Scientist: The surface our nanobody covers spans several strands, a long early loop and a short helix of a bacterial DUF2958 domain-containing protein.

The target reads: MAKLPALGSTSEIRDPIVQVKWFTPDSNWTWWVIEYDPESHIGYGLVHGLEQEFGTFYLDEVEEIRGSLGLPVERDLQFDPQPVSQVMNRA

The starting nanobody reads: QVQLVESGGGLVRTGGSLRLSCAASGSTSNIESFKWYRQAPGLQREWIATIFFNGKIDYASSVEGRFTGSRENEETVYLYLNNLEPEDTAVYYCEVFIRKTYKNYWGQGTQVTVSS

Structure prediction before any mutation:
């Protein structure tokens, strides 16, 4: 995994960069990860599910999620880092 | 400390309009979004709209086309309620997510009552 910005490190940046995209291949949830702490496993970013919201999440809980076909969350290996404002319209 | 104050509620007739306000104060730098919810007696809170830092606004399908959000500045947003129906009667709440605390904060709510 590429090193991600630490929790809190982008707090003064109005439109921070999304570094990583995680998604459910068999449902419609997406985590647009901006910050991550490898010690606590807490991430911060934009989460799309029933609605879009900014928040924190535990990677351990995300990795245990299974969709309708029993598939785990996947990292989008084709995702290029970009400002969070550019992903907010994609759902 | 962070404080949210909703205002602008009141009693209106069916078909009427109101403008609700939400103002945040205190340690509020870099508010990512303002969220509007409502709660009628005996029901769970219903998400209505989210007003993001970049001006994007998401609406629940139940209010899309009738309600319009806007952002006055970094700490103040409005929700324009148009073509109100008795079913829109509820306490309307504002919520913010604050980057520095990684916490959500709620206001006290403002009552909207729509008479037939």

Numbering is sequential along each chain. What is our evidence?

Colleague: All structures and binding effects here are computed, not measured.

Scientist: The binder's F52, in CDR2, rests against target Q52, F54 and M88. F52L would impair predicted recognition. True?

Colleague: True. No reliable bound arrangement emerges, and we keep the starting design. Leucine probably cannot fill the space the ring occupies.

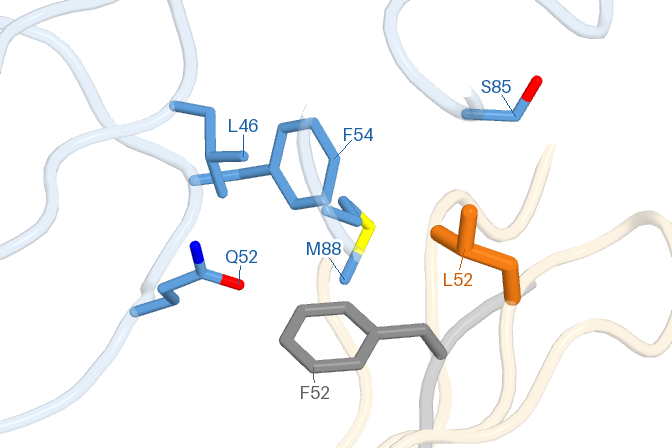
F52L near target Q52, F54 and M88, with the old side chain gray, the new one orange and target residues blue. The close-ups each come from a single predicted structure, whose polar contacts are dashed; only those that persist from model to model count as bonds in the text.

Scientist: In CDR1, N30 hydrogen-bonds to the backbone of target S11. How does N30S stack up?

Colleague: Roughly level in predicted binding, so we leave it out. Serine makes no lasting contact, and binder N54 and Y102 lose touch with target M88 and G8, respectively. These contacts seem dispensable here.

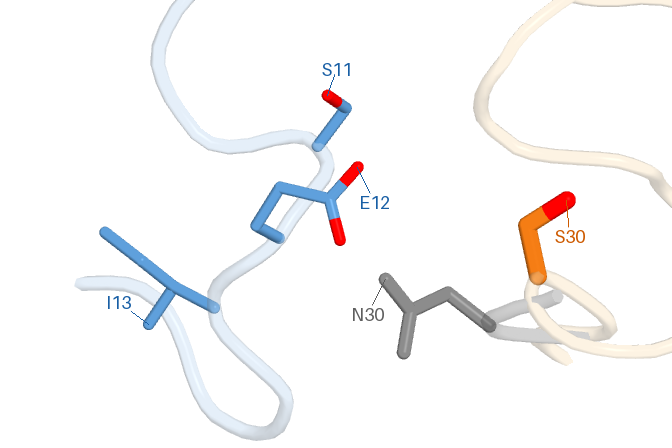
N30S beside target S11, E12 and I13.

Scientist: R99, in CDR3, hydrogen-bonds to target T10 and Y44, touches S11 and forms a salt bridge with E35. Does R99V gain binding?

Colleague: No, it is predicted to lose binding, and its placement is uncertain. Valine lacks the reach and polar groups that network appears to need.

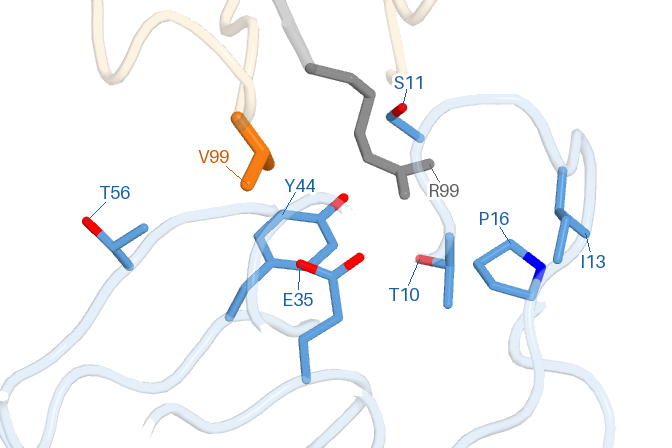
R99V laid onto the earlier pose, near target T10, E35 and Y44.

Scientist: T50, in CDR2, has no consistent target contact. Any penalty from T50A?

Colleague: None predicted, and no bonus either, so threonine stays. Alanine just grazes target Q52, suggesting a peripheral position.

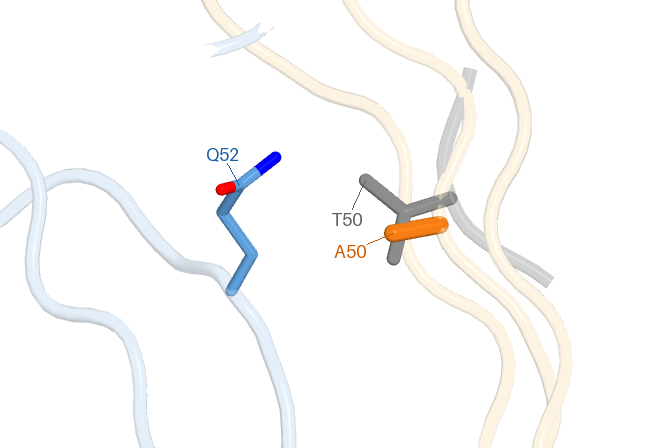
T50A beside target Q52.

Scientist: E32, in CDR1, hydrogen-bonds to target Y44 and lies against F54. Would switching to E32L improve our hit?

Colleague: Yes, a large predicted improvement, and it becomes the current lead. Leucine nestles against target P16, Y44 and F54, a hydrophobic patch that probably suits it better than a partly buried charge. Elsewhere, binder N30 gains target I13 and R14, binder F53 trades R14 for S85, and binder K35 loses its salt bridge to E51.

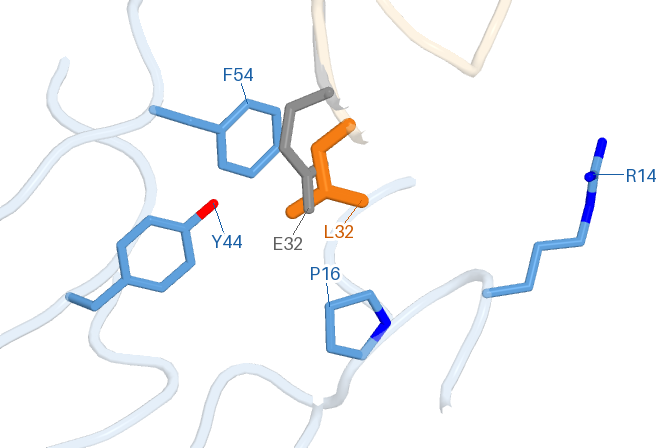
E32L among target P16, Y44 and F54.

Scientist: In that lead, CDR1's S29 hydrogen-bonds to the backbone of target S11. S29I would impair recognition. True?

Colleague: True, in the predictions. Isoleucine makes no stable contact, and the missing hydrogen bond is a plausible cause.

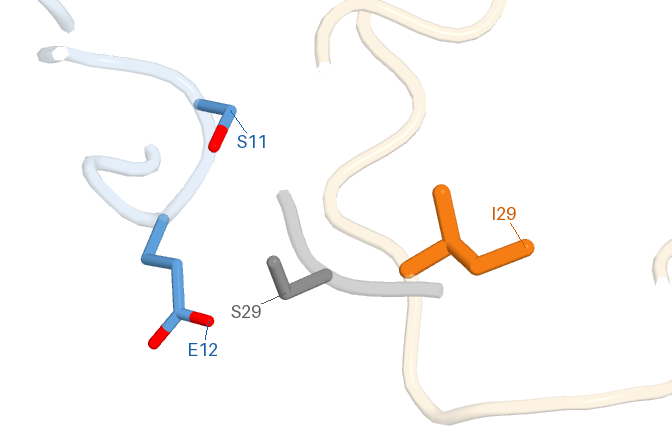
S29I near target S11 and E12.

Scientist: D58, in CDR2, only brushes target Q52. How does D58F compare with the current lead?

Colleague: Far behind in predicted binding, with no dependable docking. So faint a contact doesn't explain a loss that large.

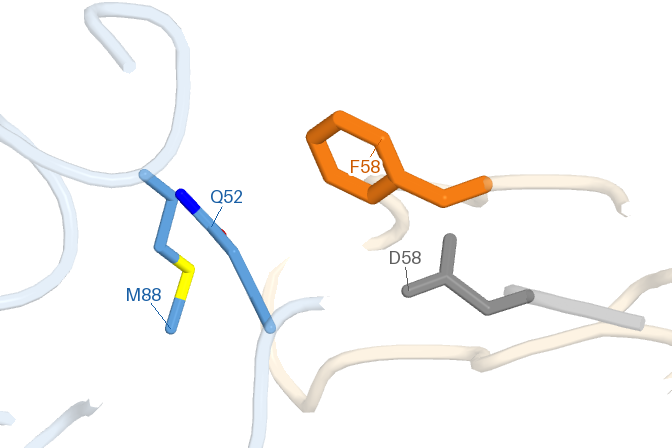
D58F near target Q52 and M88.

Scientist: S33, in CDR1, lightly touches target F54. Is S33E a gain-of-binding swap?

Colleague: No, predicted binding is neutral, and we keep serine. Glutamate lies against F54 and hydrogen-bonds to its backbone, perhaps only offsetting the cost of shedding water.

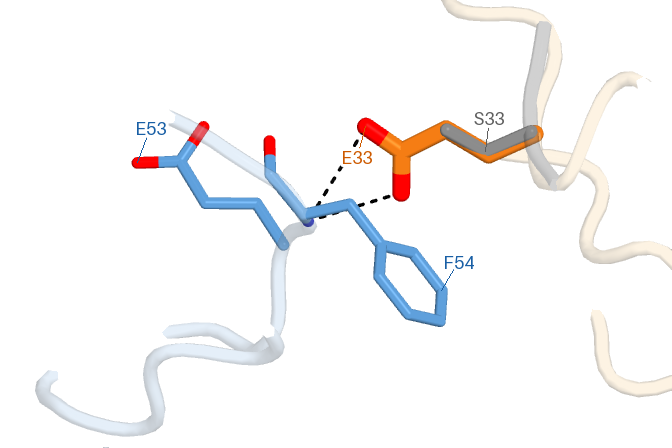
S33E beside target E53 and F54.

Scientist: CDR2's F53 contacts target D15, F54, V84, S85 and M88. Any penalty from F53K?

Colleague: Yes, a large predicted penalty, and no convincing complex forms. This largely nonpolar site probably suits a broad ring better than a flexible, charged chain.

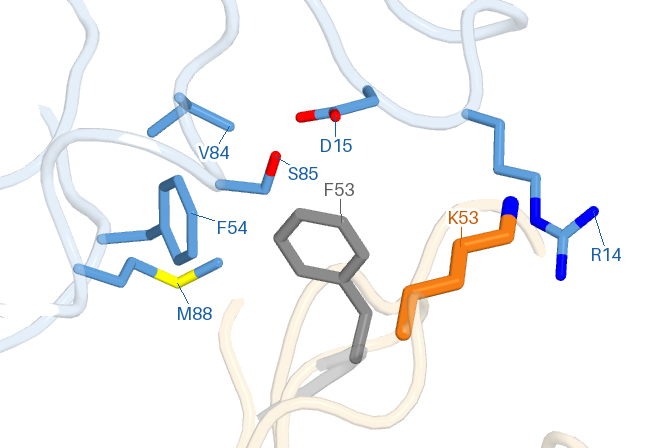
F53K among target D15, F54, V84 and M88.

Scientist: Back to S33 and its faint contact with target F54. Would S33F improve our hit?

Colleague: No, it is a major predicted setback, with no settled binding mode. Since glutamate fits, I suspect the rigid ring's bulk is the trouble.

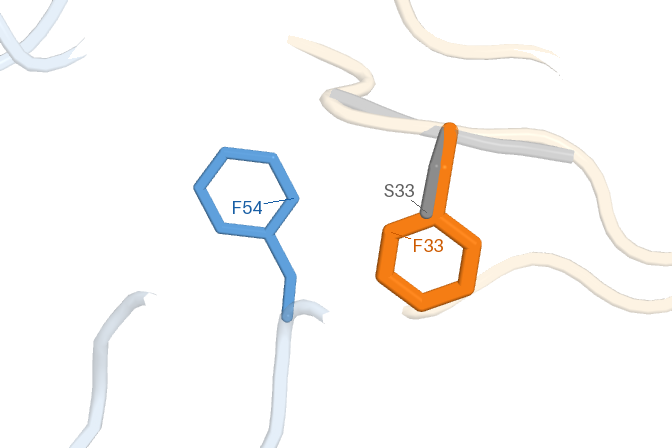
S33F laid onto the earlier pose, beside target F54.

Scientist: In the current lead, R99 hydrogen-bonds to target T10 and the I13 backbone, and leans on S11 and Y44. R99D would impair recognition. True?

Colleague: True, severely by the predictions, and its position on the target is unresolved. Aspartate is short, cannot donate those hydrogen bonds and may be repelled by target E35.

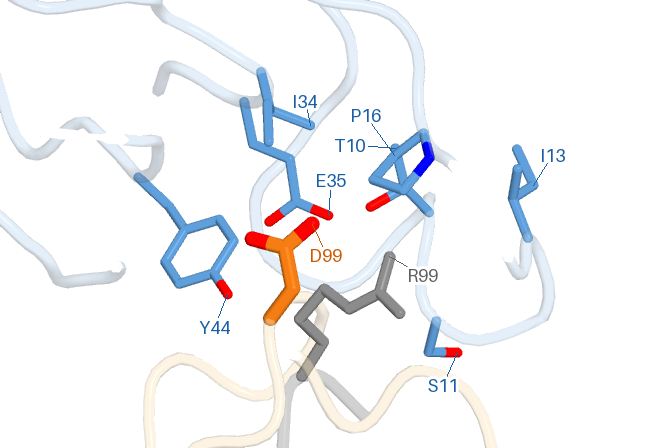
R99D laid onto the earlier pose, near target T10, I13 and E35.

Scientist: How does R99N, replacing that same arginine, stack up?

Colleague: Far behind in predicted binding. Asparagine still hydrogen-bonds to the target's T10 and I13 backbones and adds a bond to Y44. Despite gains elsewhere, though, binder L32 loses target P16, and binder N30 loses I13 and R14. Taken with valine and aspartate, this suggests arginine's length and charge matter beyond hydrogen bonding.

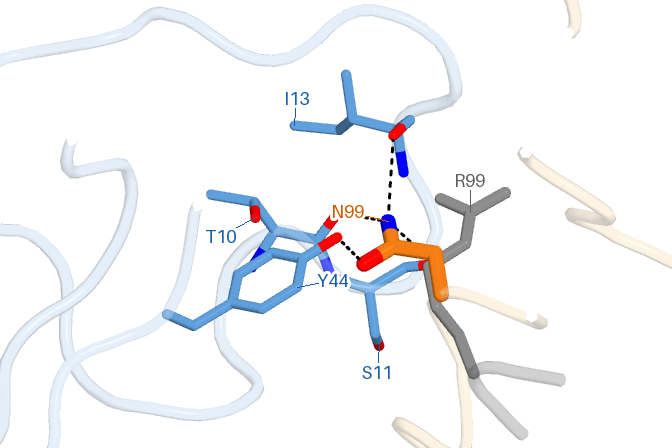
R99N near target T10, I13 and Y44, with the old binder laid onto the new pose.

Scientist: F97, in CDR3, sits against target Y44 and T56. Should F97Q count as a gain?

Colleague: No, predicted binding drops sharply, leaving no trustworthy placement. A polar amide is probably a poor substitute for a ring covering these strands.

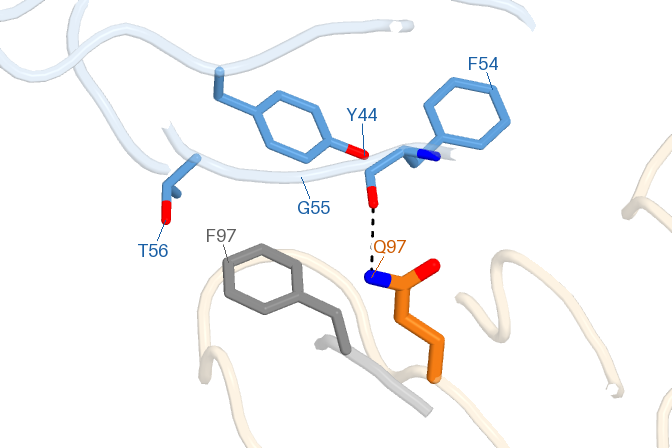
F97Q near target Y44, F54 and T56.

Scientist: Also in CDR3, Y102 lies across target L7, G8, Y44 and T56. Any penalty from Y102E?

Colleague: Yes, a heavy one is predicted. Glutamate retains only L7. Binder S29 and N30 pick up target E12, but N30 loses I13 and R14, and binder L32 loses Y44. Removing the ring and putting negative charge near target E35 may both hurt.

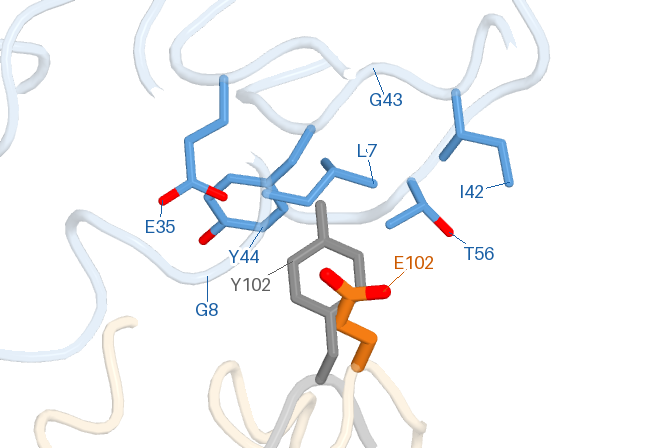
Y102E near target L7, E35, Y44 and T56.

Scientist: F52 now touches target Q52, E53, F54 and M88. Would F52W improve our hit?

Colleague: No, a large setback is predicted. Tryptophan trades target E53 for L46, and binder K35 gains contacts, including a salt bridge to E51. But binder L32 loses target P16, and binder N30 loses I13 and R14. The larger ring may displace CDR1; with leucine also falling short, the site seems sized for phenylalanine.

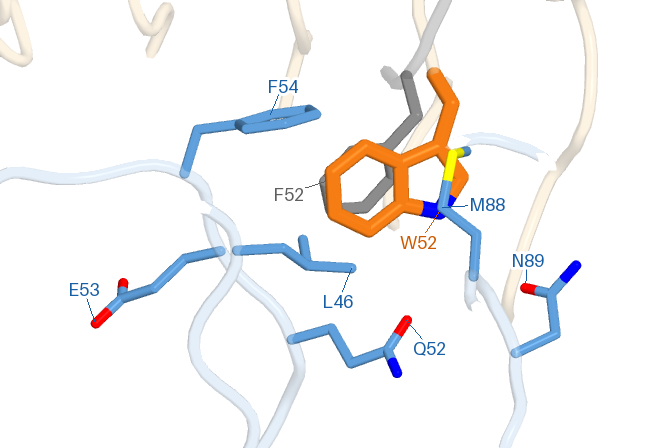
F52W among target L46, Q52, F54 and M88.

Scientist: In the current lead, N30 hydrogen-bonds to the backbones of target S11 and E12 and touches I13 and R14. N30S would impair recognition here. True?

Colleague: Not true; predicted recognition improves, and this becomes the current lead. Serine touches target R14 and forms a backbone-to-backbone hydrogen bond with S11. Binder S29 settles against target S11, binder F53 regains R14, and binder Y102 hydrogen-bonds to E35. This swap was neutral before E32L, so the smaller residue may help only once leucine has reseated the loop.

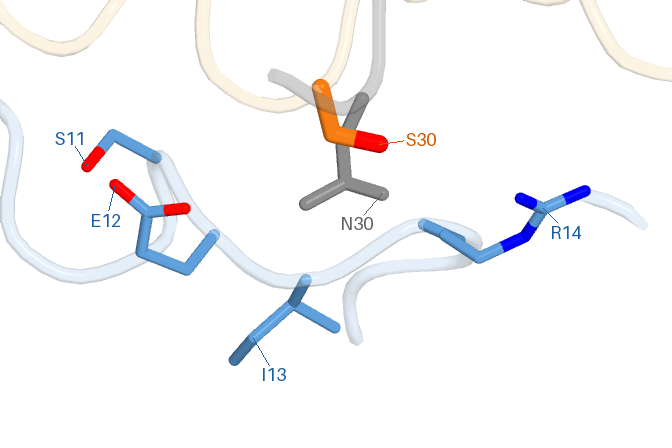
N30S beside target S11, E12, I13 and R14.

Scientist: Which design is best overall?

Colleague: N30S/E32L, predicted to bind far better than the start, though its modelled interface is only moderately certain.

Its sequence is: QVQLVESGGGLVRTGGSLRLSCAASGSTSSILSFKWYRQAPGLQREWIATIFFNGKIDYASSVEGRFTGSRENEETVYLYLNNLEPEDTAVYYCEVFIRKTYKNYWGQGTQVTVSS

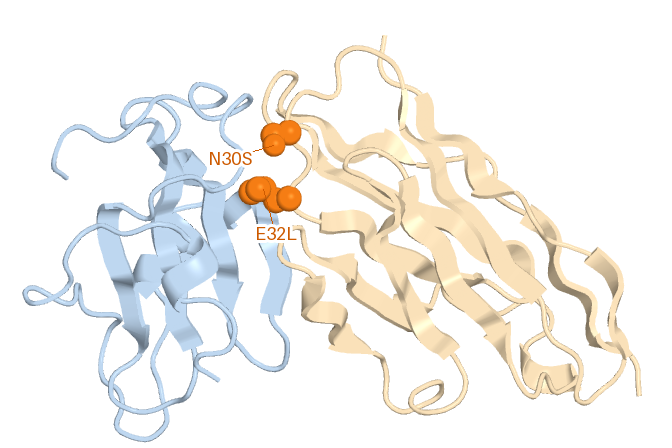
The final complex, with the target pale blue, the binder pale orange and the changed side chains as orange spheres.

Scientist: So what does this target want from a binder?

Colleague: The predictions favor hydrophobic cover around target Y44, F54 and M88: leucine at binder position 32, phenylalanines at 52, 53 and 97, and tyrosine at 102. Along the target's early loop, they favor arginine at binder position 99, serine at 29 and, alongside L32, serine at 30.

They disfavor shortening R99, shrinking or enlarging F52, replacing the rings at 53, 97 or 102 with polar or charged chains, and putting isoleucine at 29 or phenylalanine at 33 or 58. Alanine at 50 and glutamate at 33 are tolerated, with no predicted benefit.